# Mutating a two-helix minibinder against a bacterial monooxygenase

The starting design was a 78-residue minibinder with two helices, set against a bacterial antibiotic biosynthesis monooxygenase.

Target sequence: MSEQLTVIAFMRAKPGAEEELGRRLMELVEASRQETGCLNYDLHRSNTDPAVWCMYENWRSRVDLDAHFQTTYLQRFAQDKDRLLAGDSDMHYLSMVSAQAASRSV

Starting binder: SESERLEAMYLKMWADLIAQNQDLIEQFADLFAEVMEENPGGEIPEEDAKKLEALRAEIAKVKAKIEQVEAILEKFEQ

Structure prediction before any mutation:
């Protein structure tokens, strides 16, 4: 059974690591978007707290998300998390219950 | 049977393409990380941009082949 899975992950940088965290997360964006199971992988930054970053992701299936966690770039980021993050990632796994919105034109 | 043999051939092809694609993505990720570390302002030297684009294009080609093979494999499930 293969169902689309949504991930919303909030991450807070340690003081002084805000820009480095953003760079490391952008590296994940550029690689992860190329994975066959990745539907989107969109990096956000809080408008009110520059230490806070958010990744908004959708995956074709749980199997595809599991494969994503096995990549070397994801594992490499995970090894650096204690140096970069002020605490644990706040991970939310969700099922989209509305229909996918149509893309907006430019 | 011929049907089973053909399906096994496509499953092998699919597995090989998946591995090839992931290897290319890992190469892209390593190069991108190196470039960003060397250029913290976000600039990408033209030589590096060409290499990254070549990898991205190759990944897209392999990904398209994966999609074609997946469509074929779906027909064996019917």
């Amino acid at each position: 059974m293969s169902e689309q899975l949504t991930v919303i992950a909030f991450m807070r940088a340690k003081p002084g690591a805000e820009e480095e965290l953003g760079r490391r997360l952008m590296e994940l964006v550029e690689a992860s978007r190329q994975e066959t199971g990745c539907l989107n992988y969109d990096l956000h930054r809080s408008n009110t707290d520059p230490a806070v970053w958010c990744m908004y992701e959708n995956w074709r299936s749980r199997v595809d998300l599991d494969a994503h966690f096995q990549t070397t770039y994801l594992q490499r980021f995970a090894q650096d998390k204690d140096r970069l993050l002020a605490g644990d990632s706040d991970m939310h796994y969700l099922s989209m219950v509305s229909a996918q919105a149509a893309s907006r034109s430019v | 049977s011929e049907s089973e043999r053909l399906e096994a051939m496509y499953l092998k092809m699919w597995a090989d393409l998946i591995a090839q694609n992931q290897d290319l993505i890992e190469q892209f990720a390593d190069l991108f990380a190196e470039v960003m570390e060397e250029n913290p302002g976000g600039e990408i030297p033209e030589e590096d941009a060409k290499k990254l684009e070549a990898l991205r294009a190759e990944i897209a080609k392999v990904k398209a082949k994966i999609e074609q093979v997946e469509a074929i494999l779906e027909k064996f499930e019917q």

On the binder's first helix, Ile25, Phe28, Ala29 and Phe32 lay across a target surface that included Glu27, Glu30, Ala31, Gln34 and Tyr73. From the second helix, Arg56 and Glu70 formed salt bridges with target Glu30 and Arg60.

All structures and binding effects here came from computation rather than measurement. Each mutant was built on the baseline, meaning the best design so far, and compared with it.

## A33Q + E67L

Binder Ala33 grazed target Glu27, while Glu67 had no steady contact. Introduced into the binder, A33Q + E67L improved the predicted affinity and became the baseline.

Gln33 packed against target Glu27 and hydrogen-bonded to Arg76, and Leu67 brushed target Thr36 and Arg60. Glutamine's longer polar reach may have helped, though neither replacement was tested alone.

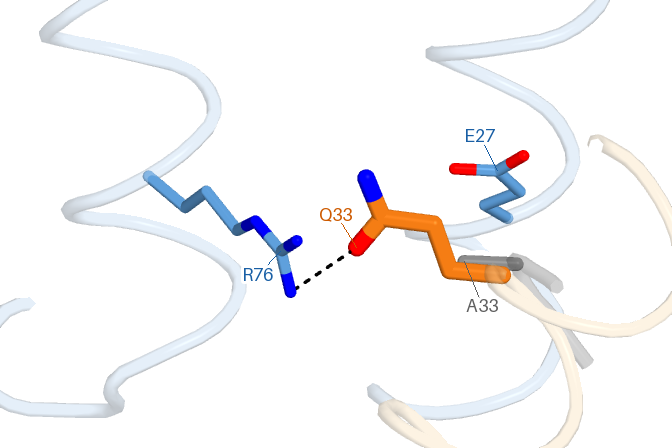
A33Q beside target Glu27 and Arg76, with the old side chain gray, the new one orange and target residues blue. The close-ups each come from a single predicted structure, whose polar contacts are dashed; the description keeps to bonds found in a majority of the models.

## K63F + I66W

Binder Lys63 rested on target Thr36, which Ile66 only skimmed. The computed effect of K63F + I66W on binding was strongly unfavorable.

No reliable pose emerged. Two bulky aromatic rings may have been too much for this target loop.

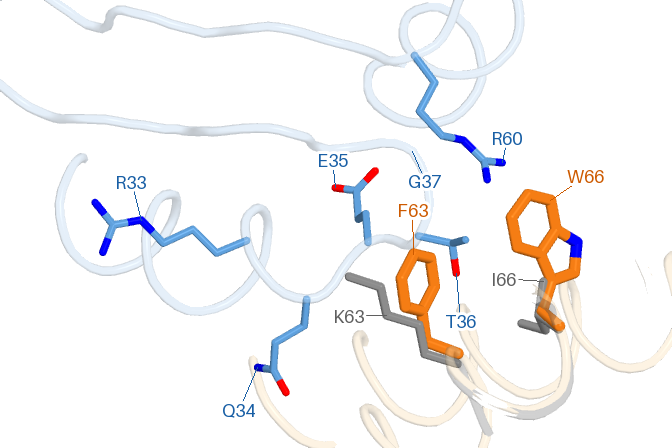
K63F + I66W overlaid on the baseline pose, near target Gln34, Thr36 and Arg60.

## N21M + M36G

Binder Asn21 lightly touched target Gln34 and Thr36, and binder Met36 grazed Glu27. Relative to the baseline, N21M + M36G was predicted to bind far worse.

Met21 only brushed target Thr36, Gly36 made no steady contact, and binder Gln33 lost its bond to Arg76. Glycine may also have loosened the helix.

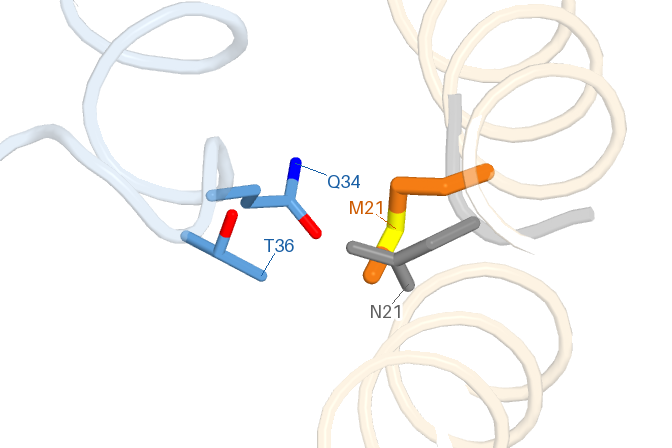
N21M beside target Gln34 and Thr36.

## N21Q + M36Q

The same two lightly engaged binder residues, Asn21 and Met36, next became glutamines. N21Q + M36Q gave a better modelled affinity and was carried forward.

Gln21 hydrogen-bonded to the target's Gln34 backbone and to Thr36. Binder Gln36 packed against target Arg23 and bonded to its backbone. Glutamine reaches farther than asparagine and offers an amide that methionine lacks, which plausibly suited both sites.

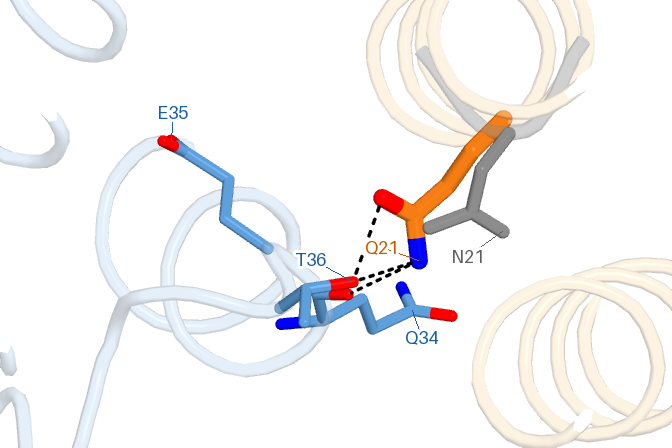
N21Q beside target Gln34, Glu35 and Thr36.

## Q22E + L67D

Binder Gln22 skimmed target Thr71, and Leu67 now rested on target Thr36. The predicted effect of Q22E + L67D was heavily unfavorable.

The mutant could not be placed with confidence. Adding two negative charges near an already acidic target surface may have been costly, as may losing the leucine.

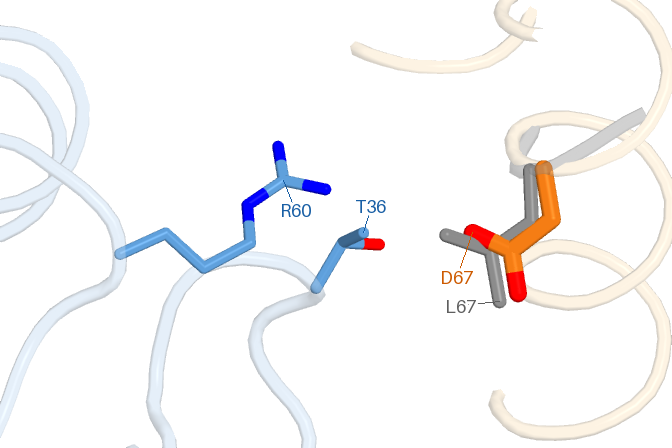
L67D overlaid on the baseline pose, near target Thr36 and Arg60.

## F28M + F32D

Binder Phe28 and Phe32 both lay against target Glu30, with Phe32 also covering Glu27. Compared with the baseline, F28M + F32D was expected to bind much worse.

There was no dependable pose to inspect. Aspartate at 32 was the likelier culprit, since it would put a negative charge where a ring had covered two target glutamates.

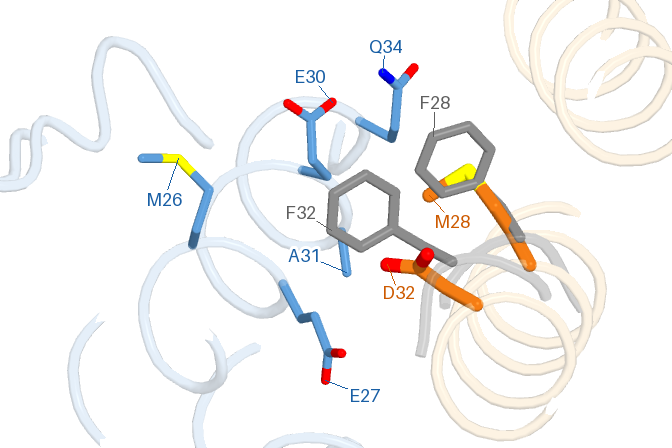
F28M + F32D with target Met26, Glu27, Glu30 and Gln34.

## Q36M + L67R

Binder Gln36 held target Arg23, and Leu67 leaned on target Thr36. Once introduced, Q36M + L67R severely compromised the predicted affinity.

The restored methionine merely grazed target Glu27, and Arg67 only brushed Thr36. Losing the backbone bond to target Arg23 probably hurt, and the new arginine may have been repelled by nearby Arg60.

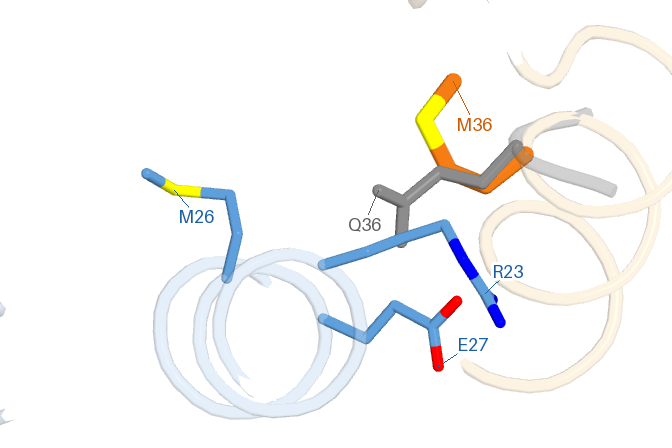
Q36M beside target Arg23, Met26 and Glu27.

## E26I + K63D

Binder Glu26 hydrogen-bonded to target Thr72, while Lys63 packed against Thr36. For E26I + K63D, the computed effect on binding was sharply unfavorable.

The pose was uncertain. Isoleucine cannot make that side-chain bond, and aspartate reverses lysine's charge while shortening its reach, so either could have been responsible.

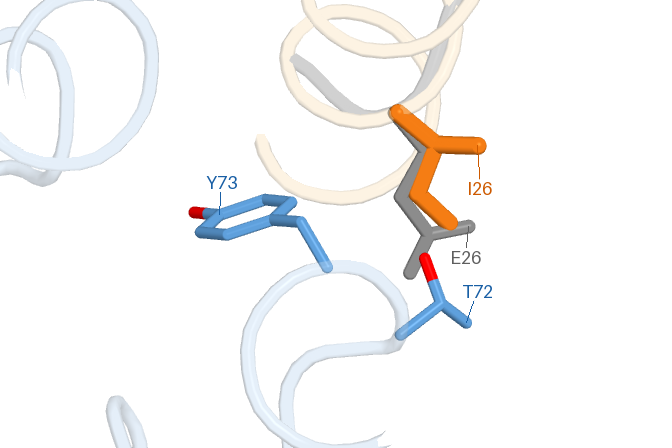
E26I overlaid on the baseline pose, near target Thr72 and Tyr73.

## E26D + R56Y

Binder Glu26 was bonded to target Thr72, and Arg56 paired with Glu30. Against the baseline, E26D + R56Y was predicted to bind far more weakly.

Asp26 kept the bond to target Thr72 and added one to the Tyr73 backbone. Tyr56 settled on target Gln34 but could not replace the salt bridge, the more likely source of the loss.

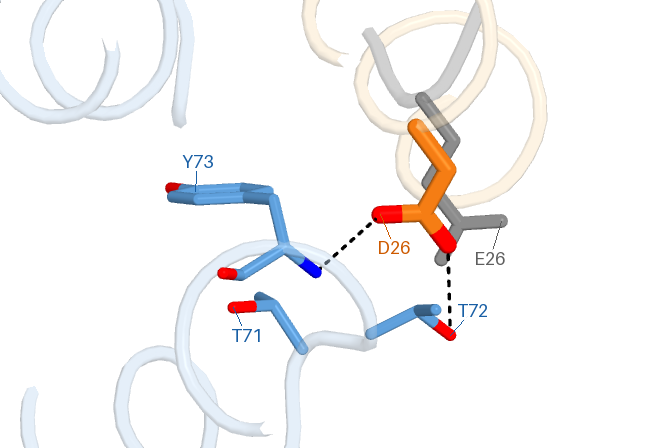
E26D beside target Thr71, Thr72 and Tyr73.

## A15K + A29Y

Binder Ala15 had no steady contact, and Ala29 touched only target Tyr73. With A15K + A29Y in place, the modelled affinity improved, making this the new baseline.

Lys15 stayed clear of the target, while Tyr29 spread across its Glu27, Ala31, Tyr73 and Arg76. Binder Glu26 also gained a salt bridge to Arg76, and Gln33 a hydrogen bond to Glu27. The ring probably filled space that alanine had left empty.

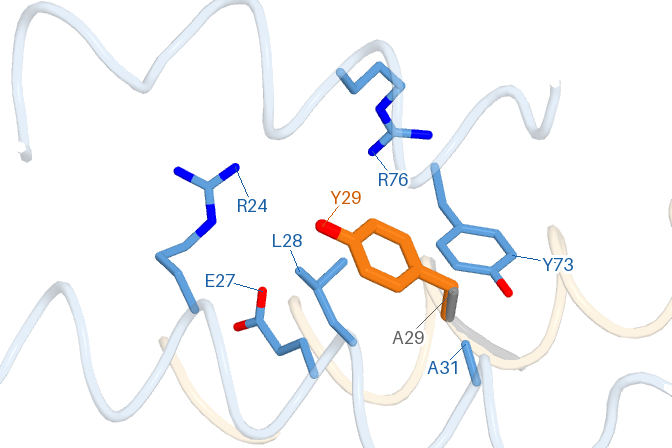
A29Y among target Glu27, Ala31, Tyr73 and Arg76.

## I18R + K51E

Neither binder Ile18 nor Lys51 made steady contact with the target. The predicted effect of I18R + K51E was roughly null, so the baseline stood.

Arg18 formed a salt bridge with target Asp64 but also approached the positive Arg60, and the two effects may have cancelled. Glu51 stayed out of the interface.

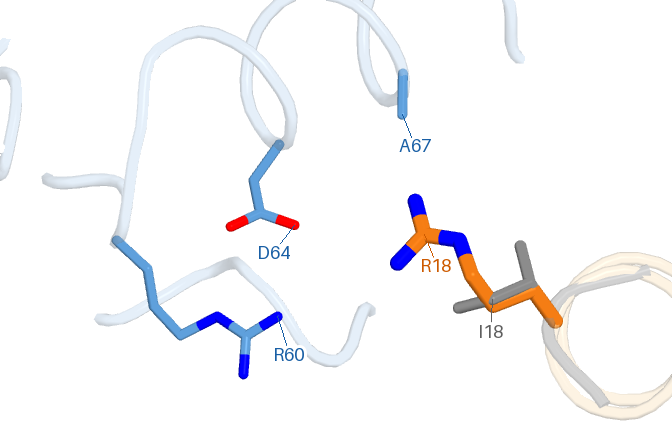
I18R near target Arg60, Asp64 and Ala67.

## Q22E + E58A

Binder Gln22 now packed against target Thr71, while Glu58 had no lasting contact. Relative to the baseline, Q22E + E58A was expected to bind worse.

Glu22 sat close to target Glu35, and Ala58 remained unengaged. Repulsion between the glutamates would fit both mutants that carried Q22E.

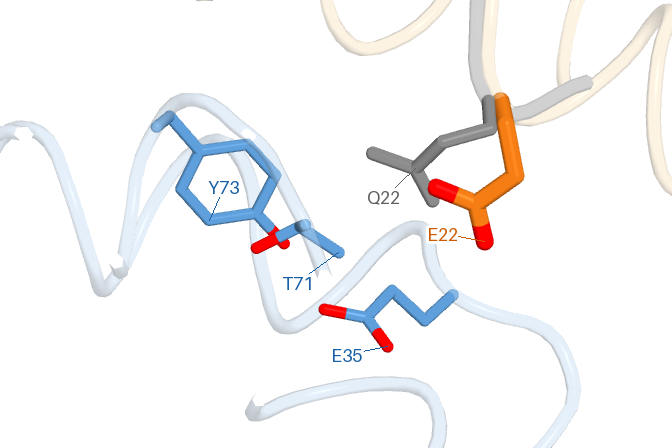
Q22E near target Glu35, Thr71 and Tyr73.

## Q36H + R56E

Binder Gln36 now bonded to both target Arg23 and Glu27, and Arg56 still paired with Glu30. Introducing Q36H + R56E lowered the computed affinity.

His36 made no steady contact, and Glu56 faced target Glu30 with the same charge. Binder Glu26 also lost its bridge to Arg76. Both the missing bonds and the repulsion could have contributed.

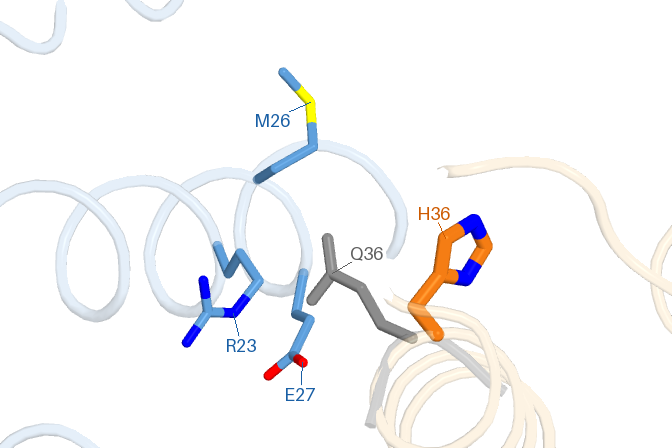
Q36H beside target Arg23, Met26 and Glu27.

## I18R + F28L

Binder Ile18 was still unengaged, and Phe28 lay on target Glu30. The modelled effect of I18R + F28L was favorable, and both replacements were kept.

Arg18 only grazed target Ala67, while Leu28 packed against Gln34. Binder Tyr29 gained a hydrogen bond to Glu27, and Glu26 traded its Arg76 bridge for a bond to Thr72. I18R had made little difference alongside K51E, which suggested, without proving, that the smaller leucine let the helix sit better.

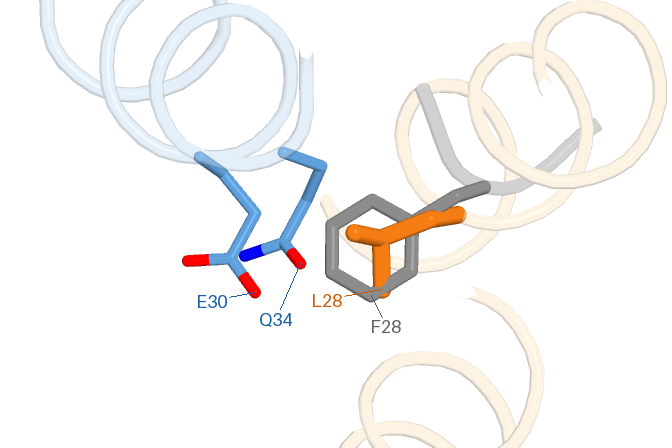
F28L beside target Glu30 and Gln34.

## Y29A + L67D

Binder Tyr29 covered target Glu27, Ala31, Tyr73 and Arg76, and Leu67 rested on Thr36. Compared with the baseline, Y29A + L67D was predicted to bind far worse.

Ala29 reached only target Tyr73, and Asp67 had no steady contact. Binder Gln33 and Gln36 both lost their bonds to Glu27, hinting that tyrosine had supported its neighbors too.

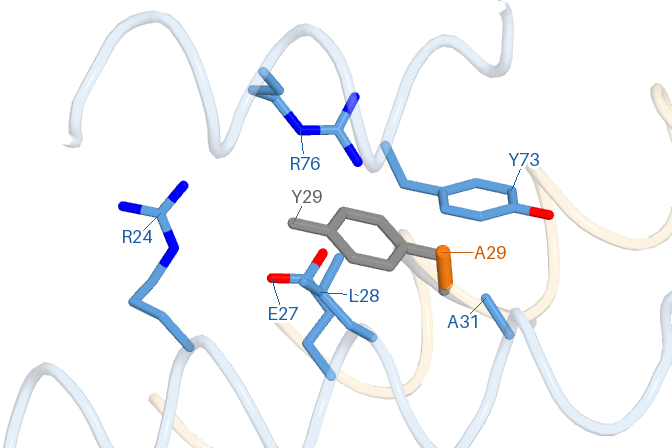
Y29A among target Glu27, Ala31, Tyr73 and Arg76.

## Q33G + R56F

Binder Gln33 hydrogen-bonded to target Glu27, and Arg56 bridged to Glu30. Together, Q33G + R56F greatly reduced the expected affinity.

Gly33 only skimmed target Glu27, and binder Tyr29 lost its bond there as well. Phe56 packed on target Gln34, as tyrosine had. New contacts from binder Arg18 and Gln21 apparently could not offset the lost polar interactions.

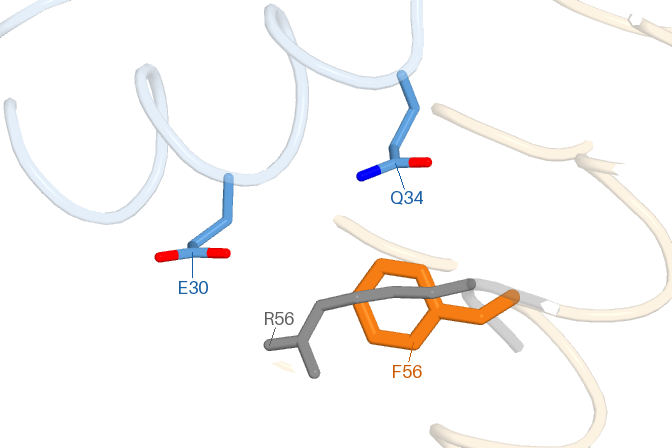
R56F beside target Glu30 and Gln34.

## The final design

The best design was the baseline left by I18R + F28L, carrying A15K + I18R + N21Q + F28L + A29Y + A33Q + M36Q + E67L. It was predicted to bind far better than the start, with a confidently modelled interface.

Final binder: SESERLEAMYLKMWKDLRAQQQDLIEQLYDLFQEVQEENPGGEIPEEDAKKLEALRAEIAKVKAKILQVEAILEKFEQ

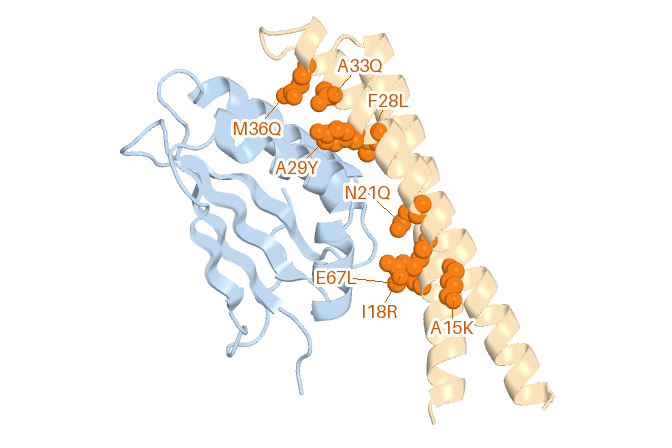
The final complex, with the target pale blue, the binder pale orange and the changed side chains as orange spheres.

## What this target wants

Replacements came in pairs, so single-position preferences remained inferences. On the binder's first helix, the predictions favored a hydrophobic and aromatic center: Ile25 against target Ala31 and Tyr73, Leu28 against Gln34, Phe32 over Met26, Glu27 and Glu30, and Tyr29 spanning Glu27 to Arg76.

Around it, they favored polar side chains with enough reach. Binder Gln21, Gln33 and Gln36 bonded to the target's Gln34 and Thr36, Glu27, and Arg23 and Glu27, respectively. Binder Glu26 held target Thr72, and Asp30 paired with Arg76.

On the second helix, they favored Arg56 opposite target Glu30, since every mutant without it fell behind. Binder Ile59 packed on target Gln34, Lys63 and Leu67 rested on Thr36, and Glu70 paired with Arg60.

The predictions argued against acids at binder positions 22, 32, 56, 63 and 67, glycine at 33 or 36, paired aromatics at 63 and 66, and shrinking Tyr29 to alanine.